The target is a bacterial lipoyl-binding domain-containing protein.

Target sequence: MVPGNVWKVLVKPGDKVKAGDTLFILEVMKTEVPHAAEADGTVKAVHITEGQEGVDAGALAVEIE

Starting antibody Fv, numbered sequentially along each chain: VH: EVQLVQSGAEVKKPGSSVKVSCKASGYTFKRYVISWVRQAPGQGLEWMGEIIMNSGRTYYAQKFQGRVTITADESTSTAYMELSSLRSEDTAVYYCARLDLDGGAFLDYWGQGTLVTVSS VL: NFMLTQPHSVSESPGKTVTISCTRSSGSIGFNSVQWYQQRPGSAPTTVIYRNDERASGVPDRFSGSIDSSSNSASLTISGLKTEDEADYYCQSKKIRSQFMVFGGGTKLTVL

Predicted starting complex, target first:
């Protein structure tokens, strides 16, 4: 797993999302990688900010309930 | 279908301001990012700035910092770009464009462009 | 800040292959993805290539993109040139850890 820098954060707490909705985009070596909701739900928390460095792609960046 | 429809051409005097609109349809406006890119006659594309719709956060190219303001009205699905203290060098076609969320780094749909002419 | 430098113009005959270069002035070309846009006269740009080498929907496979770390450049290659390929082509990337997009100066492709 390659750490990435947070390029875009597209959701905030309280947002309703569906599976496949992009939540944030990481800047990884050679590309920009979108990360989507795995299931429908409501955003409980966002633990990343745009410009943040070294975020693990598998880390708990956005909590869905 | 995704569409971005911009306001019509404008003729402006030096020192004035222009506000170009970009009305979006066919997608969930609040979920996306809108960029503004301009093109002077016979010249290339120049990124001006963007707005992240959900948060309202804006980022501006340093060249335009202090003169450009990008805003949006979610209720009308419309983004705006206002450029102040106009000079003849600001004569250009101004485009709005949507950032693709699946590819992450490219502008997938573009408005038709708005010609702004700055002349005395 | 960095620049993306493209040749001002290139020309080639129908059926032949052309390559348009895009050289990054500082920082590695490989840190961020490179996109390519086609702009026909009087029209807005459209995406041809994204993520260095992926074709946008509807783009023929005779369009391809590549990265060369040794020359710090990206390339758009168009094989089997057709007269409809005559357009301006722009590369685009961004600075690492930045929101700023950077466009190349553009290349006018003429199909003779």
């Amino acid at each position: 797993m390659v750490p990435g820098n947070v390029w875009k954060v597209l959701v905030k707490p309280g947002d309703k999302v569906k599976a496949g909705d992009t939540l944030f985009i990481l800047e990884v070596m050679k590309t920009e990688v979108p990360h989507a909701a795995e299931a429908d739900g409501t955003v409980k928390a966002v633990h990343i900010t745009e410009g943040q460095e070294g975020v693990d792609a598998g880390a708990l960046a956005v909590e869905i309930e | 279908e995704v569409q971005l429809v911009q306001s019509g051409a404008e003729v402006k005097k030096p020192g004035s301001s222009v506000k170009v609109s970009c009305k979006a349809s066919g997608y969930t406006f609040k979920r996306y990012v809108i960029s503004w890119v301009r093109q002077a006659p016979g010249q290339g594309l120049e990124w001006m700035g963007e707005i992240i719709m959900n948060s309202g956060r804006t980022y501006y190219a340093q060249k335009f910092q202090g003169r450009v303001t990008i805003t949006a009205d979610e209720s009308t699905s419309t983004a705006y770009m206002e450029l102040s203290s106009l000079r003849s060098e600001d004569t250009a076609v101004y485009y709005c464009a949507r950032l693709d969320l699946d590819g992450g780094a490219f502008l997938d749909y573009w408005g038709q462009g708005t010609l702004v002419t700055v002349s005395s | 800040n960095f620049m993306l430098t493209q040749p001002h113009s290139v020309s080639e005959s129908p059926g032949k292959t052309v390559t348009i270069s895009c050289t990054r002035s500082s920082g590695s070309i490989g840190f961020n993805s490179v996109q390519w846009y086609q702009q026909r006269p009087g029209s807005a740009p459209t995406t041809v290539i994204y993520r260095n080498d992926e074709r946008a929907s509807g783009v023929p496979d005779r369009f391809s993109g590549s990265i060369d770390s040794s020359s710090n450049s990206a390339s758009l290659t168009i094989s089997g040139l057709k007269t409809e390929d005559e357009a301006d082509y722009y590369c685009q990337s961004k600075k690492i850890r930045s929101q700023f997009m950077v466009f190349g100066g553009g290349t006018k492709l003429t199909v003779l």

All structures and effects described here are computed predictions, and real binding may differ.

Step 1 introduces heavy-chain V33T/light-chain F31N, and the variant is predicted to bind the target more weakly. In the starting design, which remains the baseline, heavy-chain Val33 rests against target Lys8, while light-chain Phe31 lies on target Met29 and pairs its backbone with that of target Lys30. The variant cannot be placed reliably, so a loss of nonpolar packing is only a possible cause.

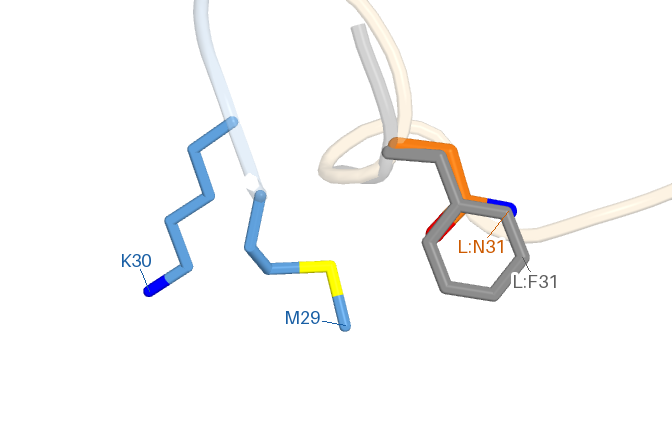
Light-chain F31N is overlaid on the baseline pose, with the old side chain in gray, the new one in orange and target Met29 and Lys30 in blue. Here and below, any dashes link polar atoms that lie close in one sampled model; the text counts only contacts that most of the models share.

In step 2, heavy-chain L101F/G104Y compromises predicted affinity. Heavy-chain Leu101 sits against target Leu10 and Thr22, and heavy-chain Gly104 skims target Trp7, Ile25 and Glu32. Aromatic rings may crowd this part of CDR-H3, although the variant's binding geometry is uncertain.

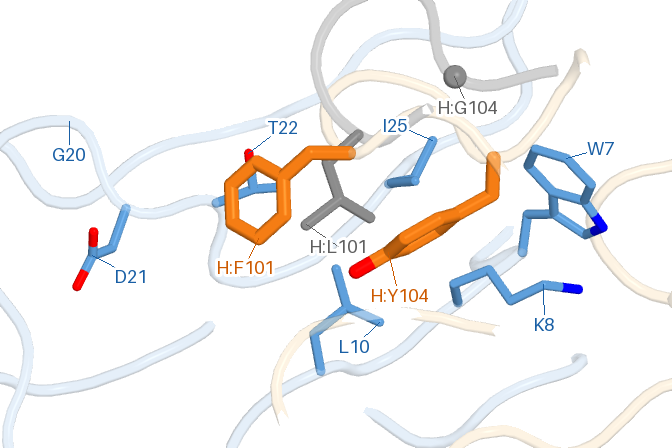
Heavy-chain L101F/G104Y is overlaid on the baseline pose near target Trp7, Leu10, Thr22 and Ile25.

For light-chain N52Q/R97H in step 3, the computed affinity declines. Light-chain Asn52 only grazes target Lys30, whereas light-chain Arg97 meets target Asn5, bonds through its backbone to target Glu27 and forms a salt bridge with target Glu53. A shorter, mostly neutral histidine would struggle to keep that bridge, but no dependable model shows the new contacts.

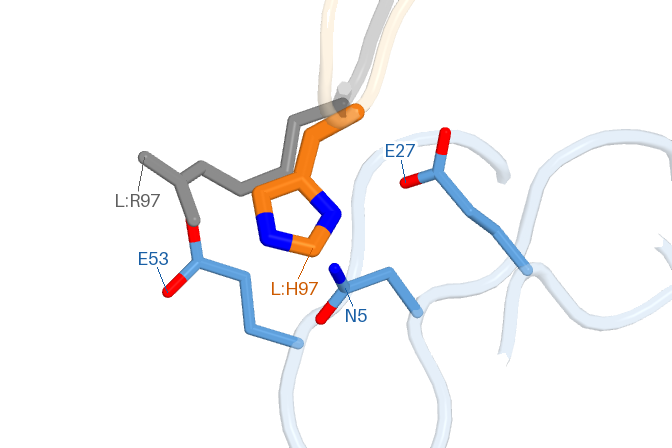
Light-chain R97H is overlaid on the baseline pose beside target Asn5, Glu27 and Glu53.

Step 4 makes heavy-chain I52T/S55T, and the variant is expected to bind far more strongly, becoming the baseline. In CDR-H2, Thr52 lies against target Leu10 where isoleucine met target Lys8, and Thr55 brushes target Val9 through Lys12 where serine had no stable contact. Heavy-chain Arg31 gains packing with target Val11, and heavy-chain Lys30 no longer sits near the like-charged target Lys12, though heavy-chain Leu101 leaves target Leu10. The compact threonines may together seat the loop better and ease repulsion.

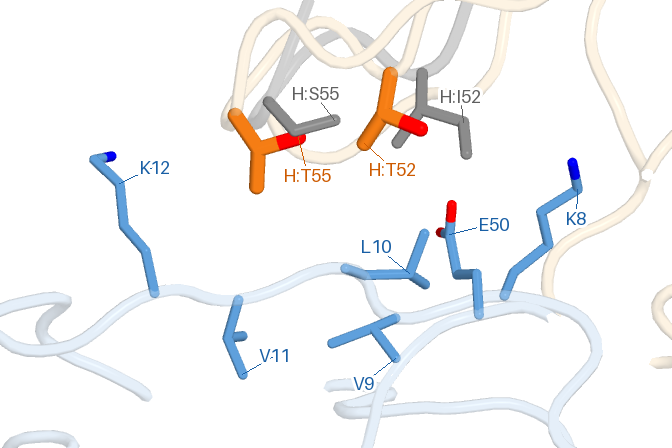
Heavy-chain I52T/S55T is shown with target Lys8 through Lys12 and Glu50.

In step 5, heavy-chain Y59H/light-chain K94D severely compromises modelled affinity. Heavy-chain His59 keeps tyrosine's hydrogen bond to target Glu50 but not its packing. Light-chain Lys94 lies against target Trp7 and forms a salt bridge with target Glu32, whereas aspartate brings a negative charge beside that glutamate. Repulsion plausibly contributes, as may the lost bridge between heavy-chain Arg57 and target Glu50.

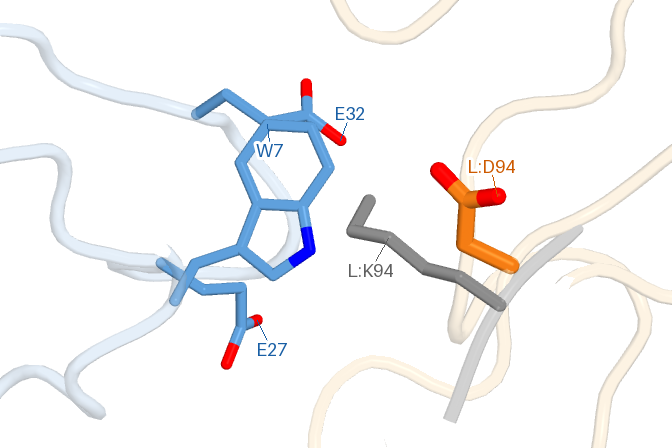
Light-chain K94D is shown with target Trp7, Glu27 and Glu32.

For heavy-chain L99G/A105D in step 6, the predicted affinity declines sharply. These CDR-H3 residues contact target Lys8 and Glu32, respectively. The variant has no trustworthy placement, but glycine removes a packing side chain, and aspartate would again set an acid against target Glu32.

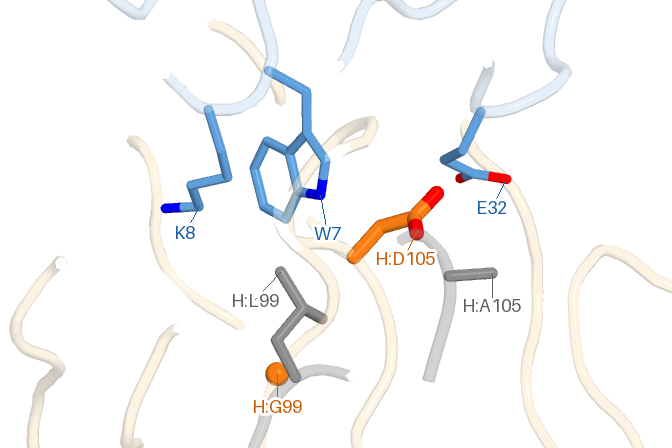
Heavy-chain L99G/A105D is overlaid on the baseline pose near target Trp7, Lys8 and Glu32.

Step 7 brings heavy-chain R57K/light-chain R97L, and the variant is predicted to bind far more weakly. In the baseline, the arginines form salt bridges with target Glu50 and Glu53, respectively. Lysine keeps the charge with less reach and hydrogen-bonding capacity, and leucine drops it altogether. The new complex is too uncertain to show which matters.

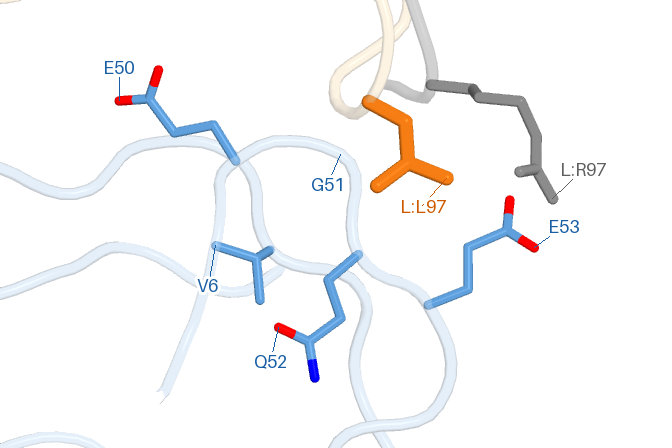
Light-chain R97L is overlaid on the baseline pose near target Val6 and Glu50 through Glu53.

In step 8, heavy-chain L99T/light-chain R51L greatly compromises expected affinity. Heavy-chain Leu99 contacts target Lys8. Light-chain Arg51 rests on target Thr31 and holds target Glu32 by both backbone and carboxylate. Leucine cannot supply those polar bonds, a likely cost, although the variant's own contacts are unresolved.

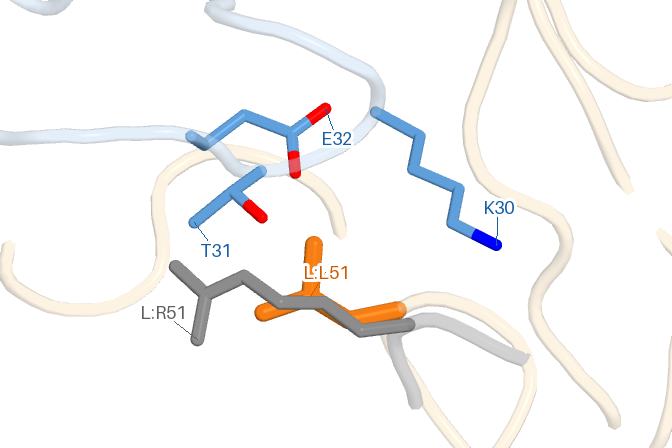
Light-chain R51L is shown with target Lys30, Thr31 and Glu32.

For light-chain N52D/R97S in step 9, the computed affinity improves, and both replacements enter the baseline. Light-chain Asp52 packs against target Lys30 and forms a salt bridge with it, where asparagine had no lasting contact. Light-chain Ser97 gives up the bridge to target Glu53, and heavy-chain Leu101 regains target Leu10. The new charge pair may outweigh the old one, which appears dispensable here.

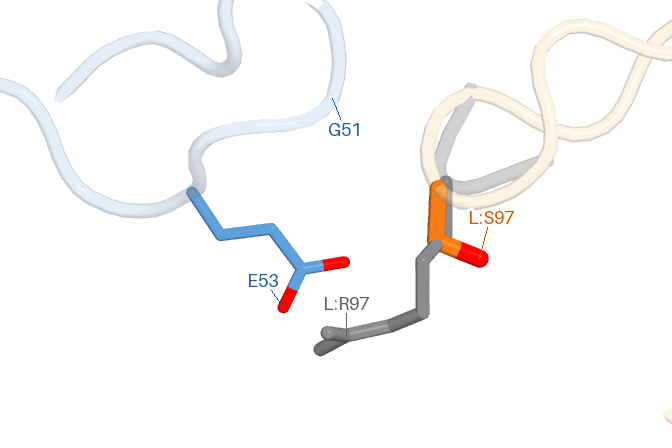
Light-chain R97S is shown with target Gly51 and Glu53.

Step 10 introduces heavy-chain R57T/A105N, and the variant is modelled as binding more weakly. Heavy-chain Thr57 scarcely reaches target Glu50, arginine's salt-bridge partner, and heavy-chain Asn105 only skims target Trp7 and Glu32, where alanine packed. Light-chain Asn32 and Ser33 also lose their hydrogen bonds to target Glu27 and Glu32, suggesting that the loosening spreads across chains.

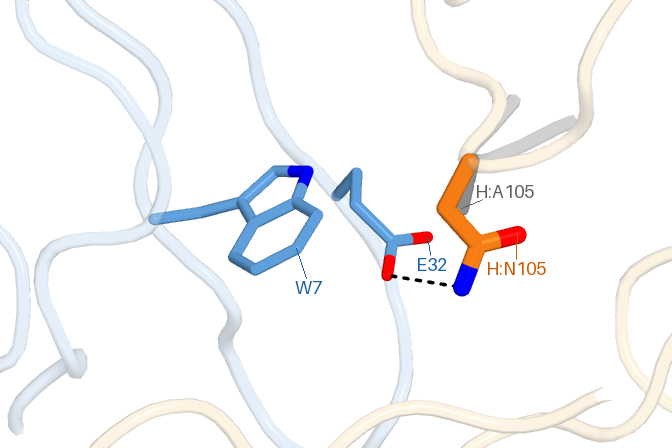
Heavy-chain A105N is shown with target Trp7 and Glu32.

In step 11, heavy-chain G103T/light-chain S97K boosts predicted affinity and joins the baseline. Direct contacts do not explain the gain: before and after, heavy-chain residue 103 merely grazes target Glu32 and Pro34, as light-chain residue 97 does target Gly51 and Glu53. Elsewhere, the heavy-chain Gly104 backbone gains a hydrogen bond to target Trp7, and light-chain Arg51 and Ile96 settle against target Thr31 and Asn5, while heavy-chain Leu99 and light-chain Asp52 lose packing. A shift in loop shape may be responsible.

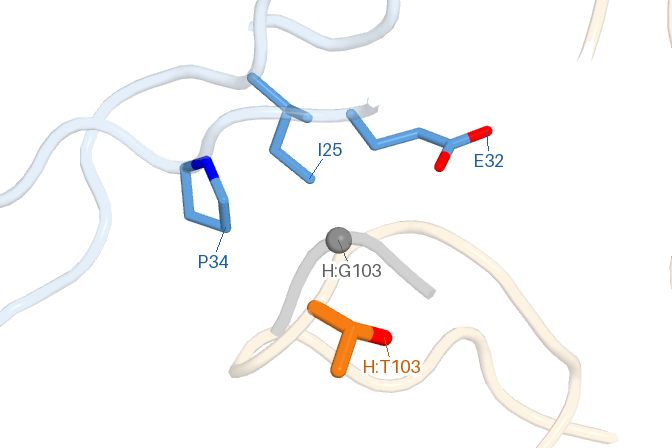
Heavy-chain G103T is shown with target Ile25, Glu32 and Pro34.

For heavy-chain T52M/light-chain R51G in step 12, the expected affinity declines. Heavy-chain Met52 meets target Leu10 as threonine does, but light-chain Gly51 retains none of arginine's hold on target Thr31 and Glu32. That loss is the more visible explanation, though a cost from methionine cannot be excluded.

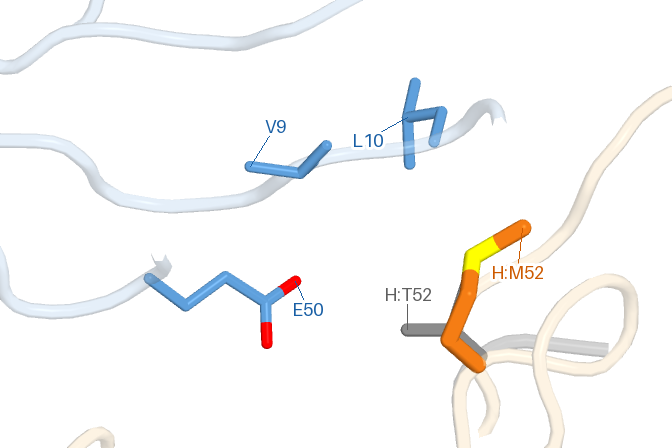
Heavy-chain T52M is shown with target Val9, Leu10 and Glu50.

Step 13 makes heavy-chain T52I/light-chain I96N, and the variant is predicted to bind far more weakly. The restored heavy-chain Ile52 still touches target Leu10, but light-chain Asn96 abandons isoleucine's packing against target Asn5, Trp7 and Glu27. The bond from heavy-chain Gly104 to target Trp7 also disappears. Reduced nonpolar cover around that tryptophan probably contributes.

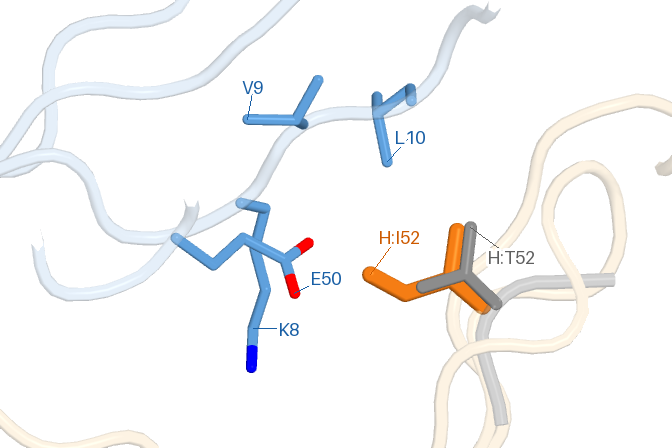
Heavy-chain T52I is shown with target Lys8, Val9, Leu10 and Glu50.

In step 14, heavy-chain R31K/light-chain R51W compromises computed affinity. Heavy-chain Arg31 lies along target Leu10 and Val11, bonds to the target Lys16 backbone and pairs with target Asp21, whereas lysine makes only glancing contact. Light-chain Trp51 still meets target Thr31 and hydrogen-bonds to target Glu32, but without a salt bridge. Each arginine seems to offer more than charge or bulk alone.

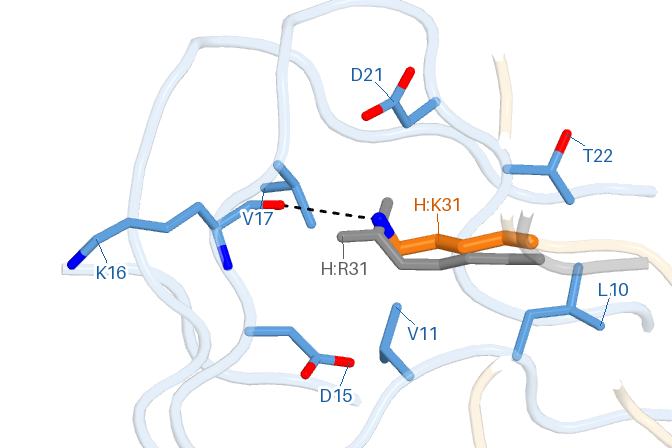
Heavy-chain R31K is shown with target Leu10, Val11, Lys16 and Asp21.

For heavy-chain T55D/R57D in step 15, the modelled affinity declines steeply. Heavy-chain Thr55 rests on target Val11, and heavy-chain Arg57 pairs with target Glu50. No reliable complex emerges, but acids would presumably suit neither the nonpolar valine nor the negative glutamate.

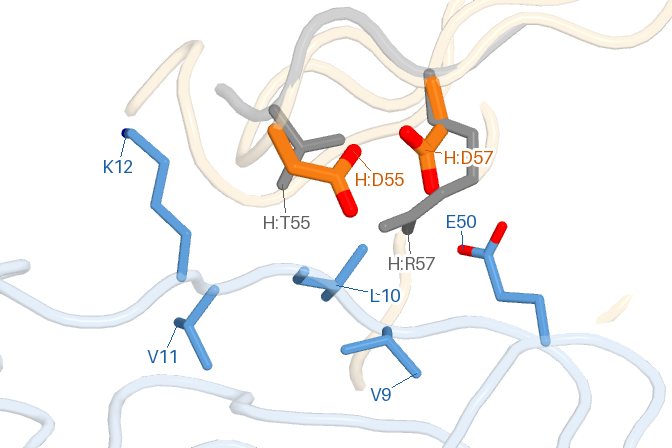
Heavy-chain T55D/R57D is overlaid on the baseline pose near target Val9 through Lys12 and Glu50.

Step 16 brings light-chain G30W/I96Q, and the variant is expected to bind far more weakly. Light-chain Trp30 bonds through its backbone to target Lys30, which glycine only brushed, while light-chain Gln96 loses the packing with target Asn5, Trp7 and Glu27. New salt bridges from light-chain Lys94 and Lys97 to target Glu27 and Glu53 apparently fail to offset a polar residue at light-chain position 96.

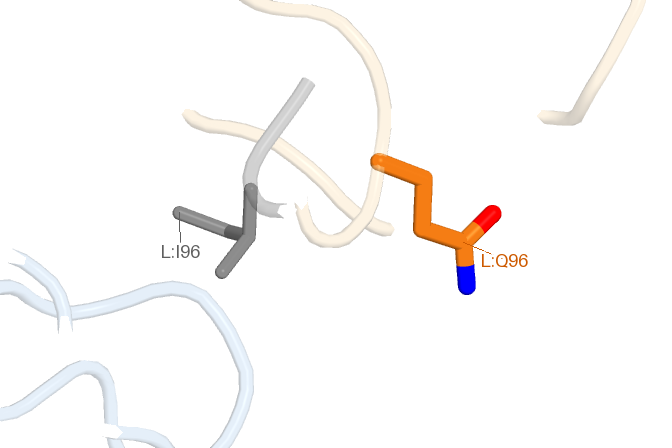
Light-chain I96Q is shown with the baseline binder overlaid on the new pose and no target residue near enough to draw.

In step 17, heavy-chain R31F/light-chain Q99Y severely compromises predicted affinity. Heavy-chain Phe31 covers target Leu10, Val11, Asp15 and Val17 but forfeits arginine's bonds to target Lys16 and Asp21. Light-chain Tyr99 stays against target Trp7, yet trades glutamine's hydrogen bonds to target Lys8 and the Trp7 backbone for bonds to the backbone of target Val6 and Gly51. The rings seem poor substitutes for the original polar groups.

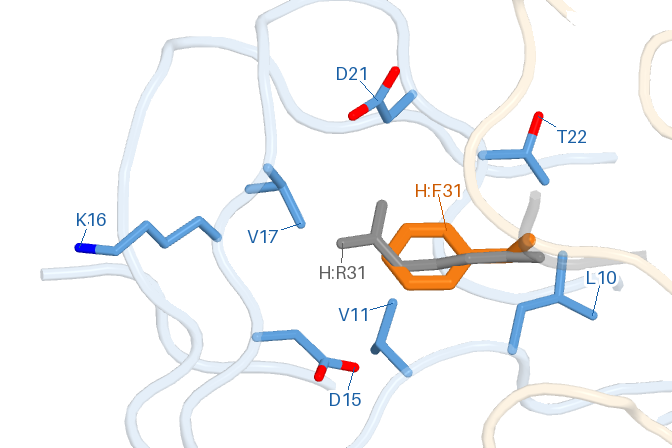
Heavy-chain R31F is shown with target Leu10, Val11, Asp15, Lys16, Val17 and Asp21.

For heavy-chain T52Y/light-chain I96F in step 18, the computed affinity declines sharply. Heavy-chain Tyr52 extends beyond target Leu10 to target Lys8 and Ile25, and light-chain Phe96 adds target Val6 and Gly51 to isoleucine's contacts. However, heavy-chain Val33 leaves target Lys8, and the backbones of heavy-chain Asn54 and Gly104 lose bonds to target Lys12 and Trp7. The added bulk may displace the surrounding loops.

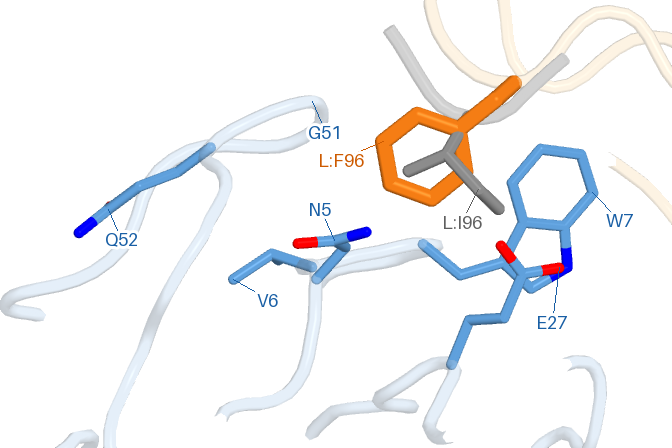
Light-chain I96F is shown with target Asn5, Val6, Trp7, Glu27 and Gly51.

The best design is the baseline from step 11, which carries heavy-chain I52T/S55T/G103T and light-chain N52D/R97K. Its interface is modelled with confidence, and it is predicted to bind far more strongly than the starting design.

Final sequence: VH: EVQLVQSGAEVKKPGSSVKVSCKASGYTFKRYVISWVRQAPGQGLEWMGEITMNTGRTYYAQKFQGRVTITADESTSTAYMELSSLRSEDTAVYYCARLDLDTGAFLDYWGQGTLVTVSS VL: NFMLTQPHSVSESPGKTVTISCTRSSGSIGFNSVQWYQQRPGSAPTTVIYRDDERASGVPDRFSGSIDSSSNSASLTISGLKTEDEADYYCQSKKIKSQFMVFGGGTKLTVL

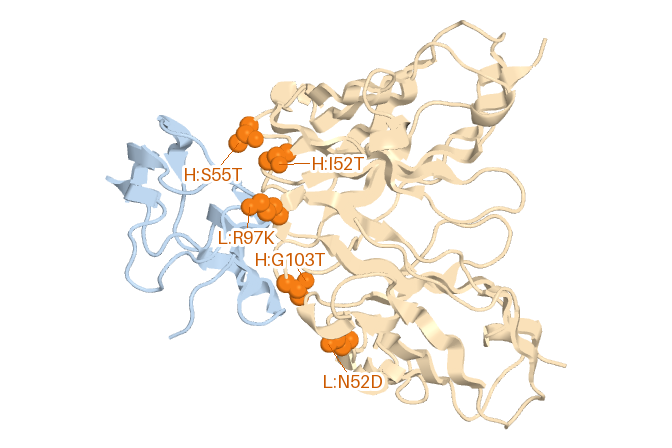
The whole final complex is shown with the target in pale blue, the binder in pale orange and the side chains that differ from the start as orange spheres.

The predictions favor a binder that complements the target's charges, although the paired replacements leave each individual preference an inference. Arginine suits heavy-chain positions 31 and 57, opposite target Asp21 and Glu50, and light-chain Arg51 and Lys94 suit target Glu32. Acids fit opposite lysines, with heavy-chain Glu50 at target Lys8 and light-chain Asp52 at target Lys30. Hydrogen bonds from heavy-chain Asn54 and Tyr59 and light-chain Asn32, Ser33 and Gln99 complete the polar network.

For packing, the predictions favor moderate size: threonines at heavy-chain positions 52 and 55 along target Leu10 and Val11, leucine at heavy-chain 101, isoleucine at light-chain 96 against target Trp7, and small residues at heavy-chain 104 and 105. Heavy-chain 103 and light-chain 97 touch the target only lightly and allow some change. The features to avoid are acids facing target Glu32 or Glu50, polar residues at light-chain 96, and aromatic rings that add contact at the expense of existing hydrogen bonds and salt bridges.